Designing a minibinder against a hemerythrin-like protein

The target was a hemerythrin-like domain-containing protein from Alphaproteobacteria.

Target sequence: MIIRTLRAQHRVLLDRASELAGLAGRVRVQDDALEADHIIGGMNALLVRHLQIEDEWLYPTLMKASEENLRTFATDSFEEMGGVLGAWQAYRREWSAETIHAHPERFARATRGIVEALALRVEREEDHLYPAMDSLMATQTEPDRTSAVA

Starting binder sequence: MAVVVTASLLSRVEDLAESGEASPEIVRAARAVRRLRREIPRSLRRPGGSSRGVRRAYRELERYKRELRRLLR

Structure prediction before any mutation:
């Protein structure tokens, strides 16, 4: 259930990120910058909550798994991608409607960077970490002998 | 959606294969991606397995994903 919710949130976040990236490439007038600022603000609550659930529950759970491969992979993943929340917060602090309008080419470049970082995190989570979490939870209830697990 | 997710890449390959438009190179890369995506979660749960082997498998998967994205542009 939780993983299904996180996957659904990925769909919303990637859709909004795609919309933002498209707009960032064509910012020309103040209204474009205001629209970009509105999209960034609208993404923030969902993205922050989503990443907090992962950072506080998903990754710590996987990093304590009994399987060394899973612990190591989750630890490496968190070291590589755990900075996305901080990067988003820094991006949001730098890019107001005023700064977007003043520096549209810098904004486009920064937006491509943060959207790519998000997309790569989503991909590793959906391909490997979410299935591993599902398997971990399922394995705790599955017997491998006729004499039931203690 | 403008952001590319691996699941949508594989769906595009299946569409091309059904129309006879998937090159041998695309088919080979997609097979490698499907196999590694399936195998890595199992390896992550295997007691006593080598973390270096899993890291290598993941790097290989990412290389094939990049190749597939390039071929499908």
């Amino acid at each position: 259930m939780i993983i299904r919710t996180l996957r659904a949130q990925h769909r919303v976040l990637l859709d909004r990120a795609s919309e933002l990236a498209g707009l960032a490439g064509r910012v020309r007038v103040q209204d474009d910058a205001l629209e970009a600022d509105h999209i960034i603000g609208g993404m923030n609550a969902l993205l922050v909550r989503h990443l907090q659930i992962e950072d506080e529950w998903l990754y710590p759970t996987l990093m304590k798994a009994s399987e060394e491969n899973l612990r190591t992979f989750a630890t490496d993943s968190f070291e590589e991608m755990g900075g996305v929340l901080g990067a988003w917060q820094a991006y949001r602090r730098e890019w107001s409607a005023e700064t977007i309008h003043a520096h549209p080419e810098r904004f486009a470049r920064a937006t491509r960077g943060i959207v790519e970082a998000l997309a790569l995190r989503v991909e590793r989570e959906e391909d490997h970490l979410y299935p591993a979490m599902d398997s971990l939870m399922a394995t705790q209830t599955e017997p491998d002998r006729t004499s039931a697990v203690a | 959606m403008a952001v590319v997710v691996t699941a949508s890449l594989l769906s595009r390959v299946e569409d091309l294969a059904e129309s006879g438009e998937a090159s041998p190179e695309i088919v080979r890369a997609a097979r490698a991606v499907r196999r590694l995506r399936r195998e890595i979660p199992r390896s992550l749960r295997r007691p006593g397995g080598s973390s270096r082997g899993v890291r290598r498998a993941y790097r290989e998967l990412e290389r094939y994903k990049r190749e597939l994205r390039r071929l499908l542009r």

Every structure and binding outcome here was computed, and none was measured.

The first mutant carried I40D, in the binder's second helix. Per the model, binding moved downward from the starting design. I40 had rested against the target's H128, and with aspartate there, no reliable pose emerged. A charged side chain is costly to shield from water, which may explain the result. The starting design remained the incumbent, the best so far.

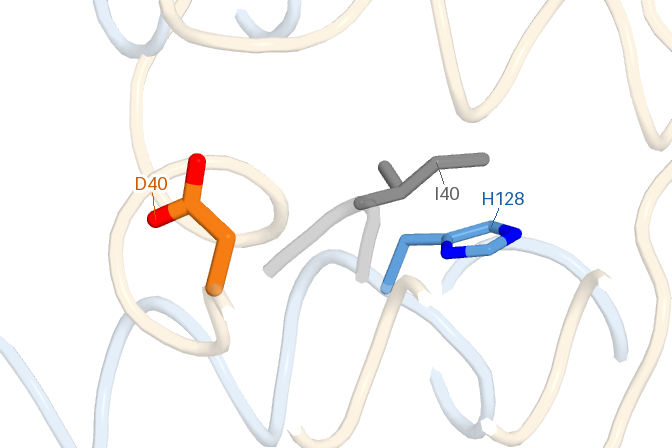
I40D beside the target's H128, overlaid on the earlier pose, with the old side chain gray, the new one orange and target residues blue. Here and below, any dashes link polar atoms that lie close in one sampled model; the text goes by what most predictions agree on, which may be fewer bonds.

The next swap was R37K, in the same helix, and the predicted binding call was no change. Arginine and lysine both formed a salt bridge with the target's D127, so the positive charge seemed to matter more than the group carrying it. The incumbent kept R37.

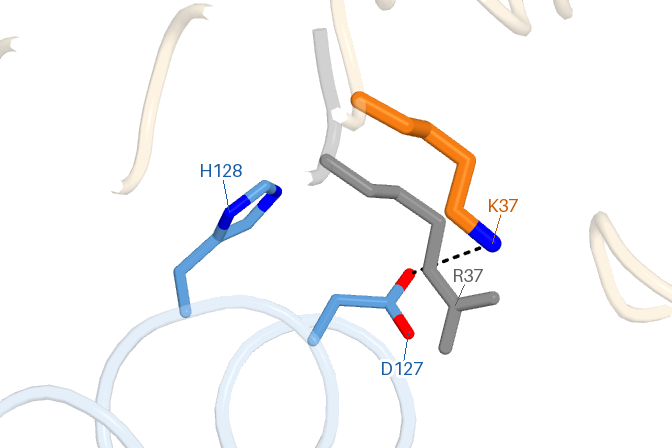
R37K with the target's D127 and H128.

The binder bearing T6L and L44Q was predicted to stick worse than the incumbent. T6, in the first helix, had hydrogen-bonded to the target's E123, while L44, in the second, had lain against the target's N69, L70 and F73. The mutant could not be placed with confidence. Losing a hydroxyl or making a greasy contact polar could each have hurt, and both swaps were dropped.

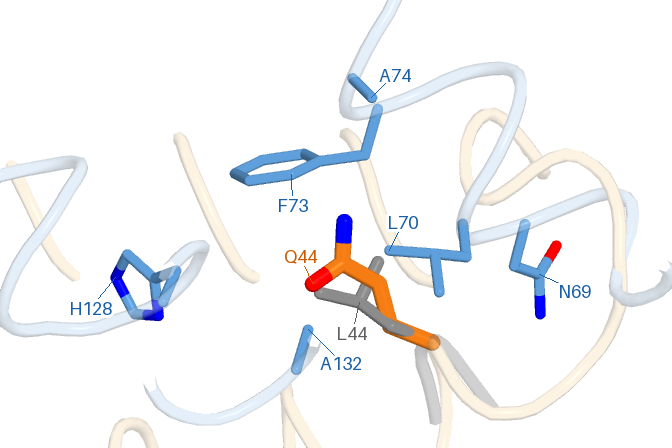
L44Q overlaid on the earlier pose, near target residues including N69, L70 and F73.

With S50A, in the loop between the second and third helices, modelled binding went down. S50 had only grazed the target's N69, yet the alanine mutant found no dependable pose. So faint a contact did not explain the loss. Serine stayed.

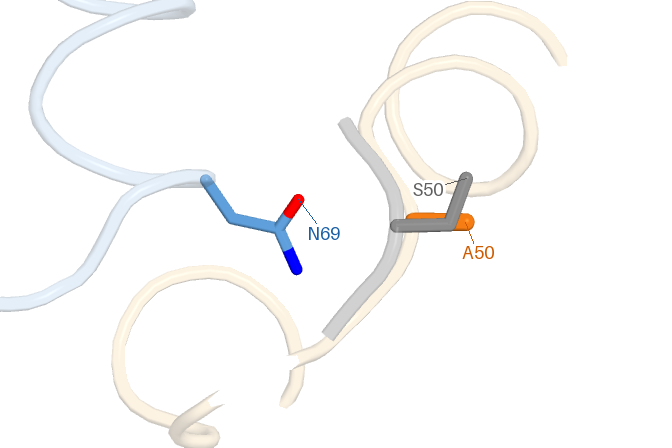
S50A with the target's N69.

For V54L, in the third helix, the computed call was a gain. Valine had touched the target's N69, and the longer leucine reached F73 as well, plausibly covering more of that ring. The pose shifted too, bringing the binder's V4 against the target's E116. This mutant became the incumbent.

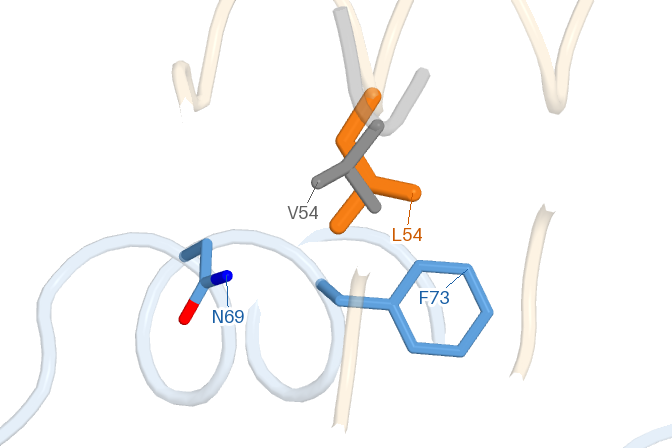
V54L with the target's N69 and F73.

The mutant with A2E, in the binder's N-terminal loop, was expected to hold on far worse than the incumbent. A2 had just brushed the target's A119, and glutamate left the model without a trustworthy pose. Perhaps the added charge was unwelcome near the target's acidic E116 and E123, though the old contact offered little evidence. Alanine was retained.

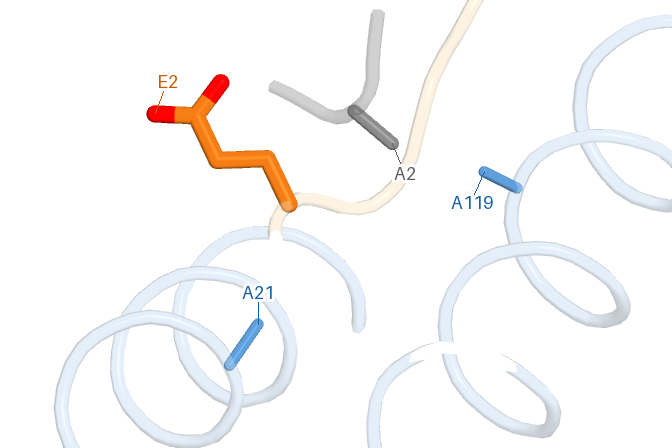
A2E overlaid on the earlier pose, near the target's A21 and A119.

After R69L, in the third helix, predicted binding fell steeply. In the incumbent, R69 had made only glancing contact with the target's L120, and the leucine mutant had no credible placement. But R69 had formed a salt bridge with the target's E123 in the starting design, so its charge may have mattered near that acidic stretch. The swap was discarded.

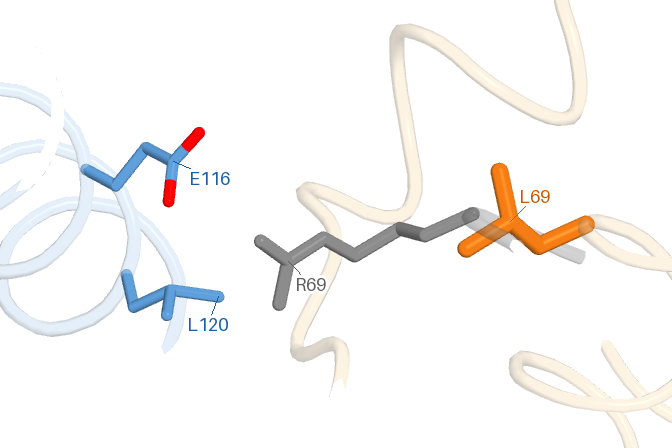
R69L with the target's E116 and L120.

The modelled verdict on L44F with K65R was a loss. Phenylalanine kept leucine's contacts with the target's L70, F73 and H128 and added N69. In the third helix, arginine preserved lysine's salt bridge to the target's E123. The pose moved, however. The binder's V4 and V5 lost contacts, and its E62 came close to the target's similarly charged E80. That rearrangement may have outweighed the local additions, but neither swap could be blamed alone, and neither was kept.

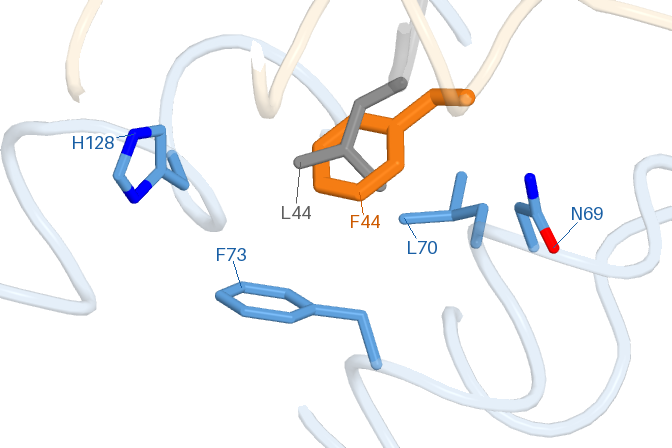
L44F with the target's N69, L70, F73 and H128.

The binder carrying I40Q was predicted to stick far worse than the incumbent. Isoleucine's contact with the target's H128 again gave way to an uncertain pose. Glutamine is neutral, so charge alone could not account for both swaps here, and losing the hydrophobic side chain looked the likelier cause. I40 stayed.

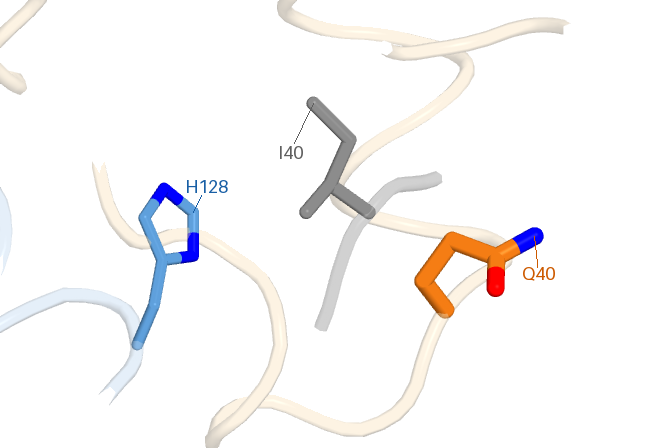
I40Q overlaid on the earlier pose, beside the target's H128.

With Y58R, in the third helix, computed binding rose sharply. Tyrosine had leaned on the target's F73 and R124 and hydrogen-bonded to the latter. Arginine kept the F73 contact but put its positive charge near R124, which would ordinarily be a penalty. The benefit may have come from arginine lying against an aromatic ring, or from the shifted pose, in which the binder's V5 met the target's L14 and its T6 hydrogen-bonded to the target's D127. The mutant took over as incumbent.

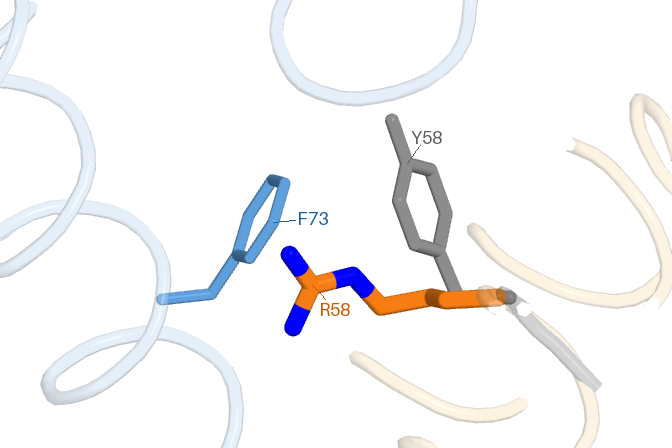
Y58R with the target's F73, the old binder overlaid on the new pose.

For P41N together with G49A, the predicted call was a gain. Proline, in the second helix, had sat against the target's P131. Asparagine instead hydrogen-bonded to the target's H128 and to the backbone of D127. In the loop, alanine kept glycine's backbone hydrogen bond to the target's N69. The new polar contacts offered a plausible reason, but the pose also shifted and the swaps were not separated. Both were carried forward.

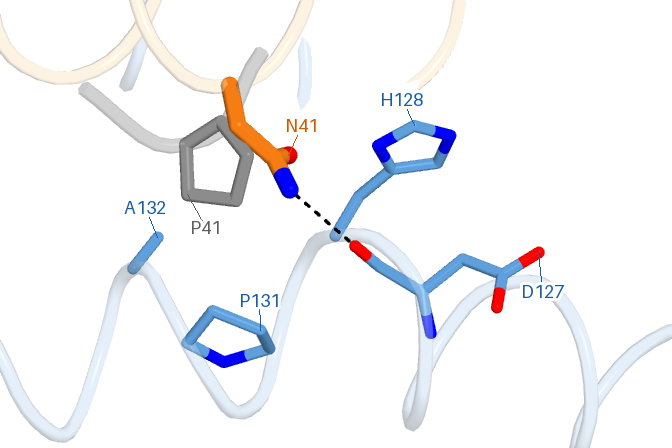
P41N with the target's D127, H128, P131 and A132.

The mutant bearing I40S was modelled as holding far more weakly than the incumbent. Isoleucine had still been resting on the target's H128, and serine yielded no convincing pose. Charged, long and small polar replacements had all lost ground, suggesting a need for nonpolar bulk. The incumbent stood.

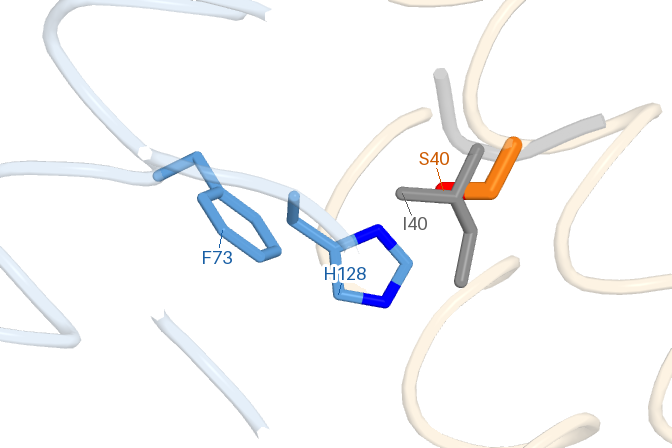
I40S overlaid on the earlier pose, near the target's F73 and H128.

With N41P and R58Y, which restored two starting residues, binding in the model dropped a long way. Proline returned to the target's P131, giving up the hydrogen bonds to D127 and H128. Tyrosine regained its hydrogen bond to the target's R124 but lacked the salt bridge that R58 had by then formed with the target's D76. The result agreed with the earlier gains without dividing the credit. N41 and R58 remained.

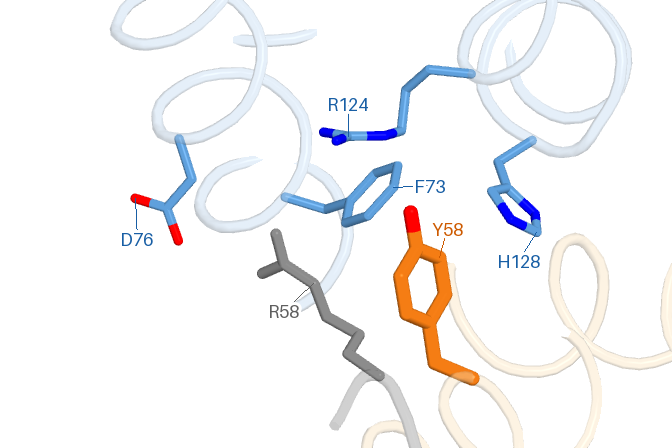
R58Y with the target's F73, D76, R124 and H128.

The computed call for R58K was no change. Lysine preserved both the contact with the target's F73 and the salt bridge to D76, and no longer crowded R124. A long, positive side chain of either kind seemed to serve. The incumbent kept arginine.

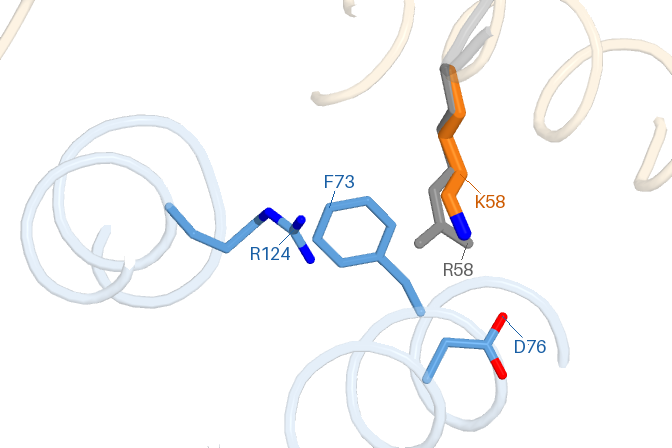
R58K with the target's F73, D76 and R124.

The binder with T6S was expected to stick less well than the incumbent. Threonine had by this point settled against the target's S18, whereas serine scarcely reached A119. Since serine retains the hydroxyl, the missing methyl group probably mattered, either for packing or for local shape. T6 was kept.

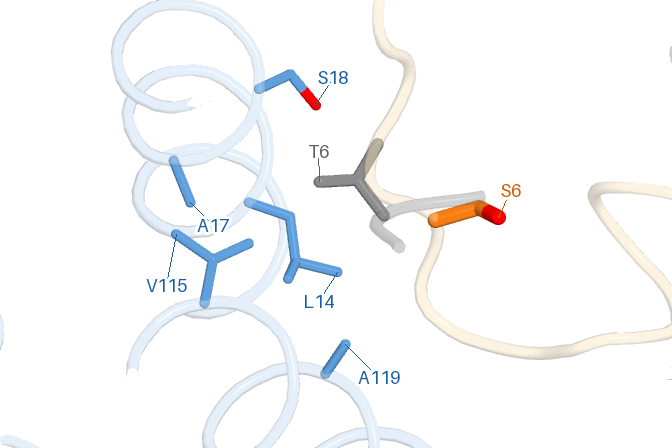
T6S near target residues including S18 and A119.

With S51K, in the third helix, predicted binding moved upward. Serine had only skimmed the target's N69, while lysine reached E68 and formed a salt bridge, a likely source of the gain. The pose adjusted too, with the binder's V5 regaining the target's L14 and E123 and its T6 leaving S18. This mutant became the incumbent.

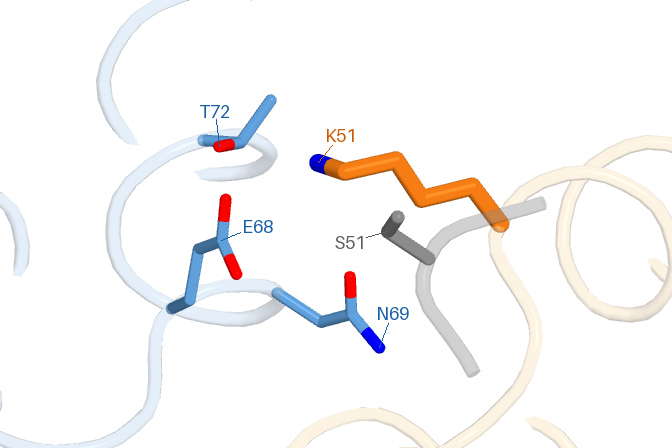
S51K with the target's E68, N69 and T72.

That design was the best overall. It carried P41N, G49A, S51K, V54L and Y58R, had a confidently modelled interface, and was predicted to bind far better than the start.

Final binder sequence: MAVVVTASLLSRVEDLAESGEASPEIVRAARAVRRLRREINRSLRRPGASKRGLRRARRELERYKRELRRLLR

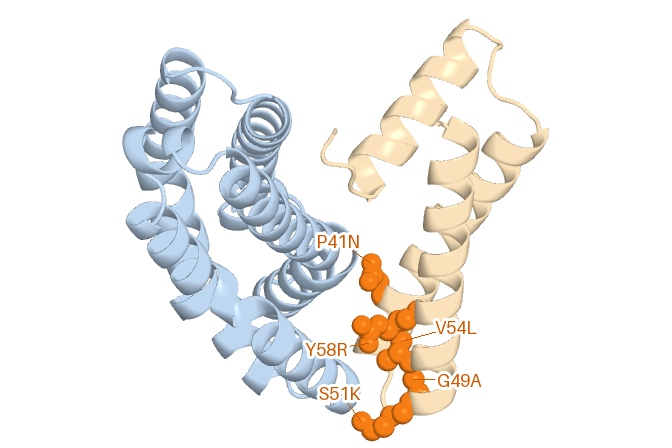
The whole final complex, with the target pale blue, the binder pale orange and side chains that differ from the start as orange spheres.

So what did this target want? The predictions favored hydrophobic side chains around its H128, F73 and N69, supplied by the binder's I40, L44 and L54, with the binder's V3 and V5 covering the target's L14 and A119. They favored threonine at binder position 6 and, with less isolated evidence, asparagine at 41, both hydrogen-bonding around the target's E123, D127 and H128.

They also favored positive charge facing the target's acids: the binder's K51 toward E68, its R37 toward D127, and its K65 and R69 toward E123. Position 58 did best with arginine or lysine against the target's F73, and lysine served equally at 37. The things to avoid, by these predictions, were polar residues at binder position 40, glutamate at 2, serine at 6, alanine at 50 and leucine at 69, even where the residue being replaced had hardly touched the target.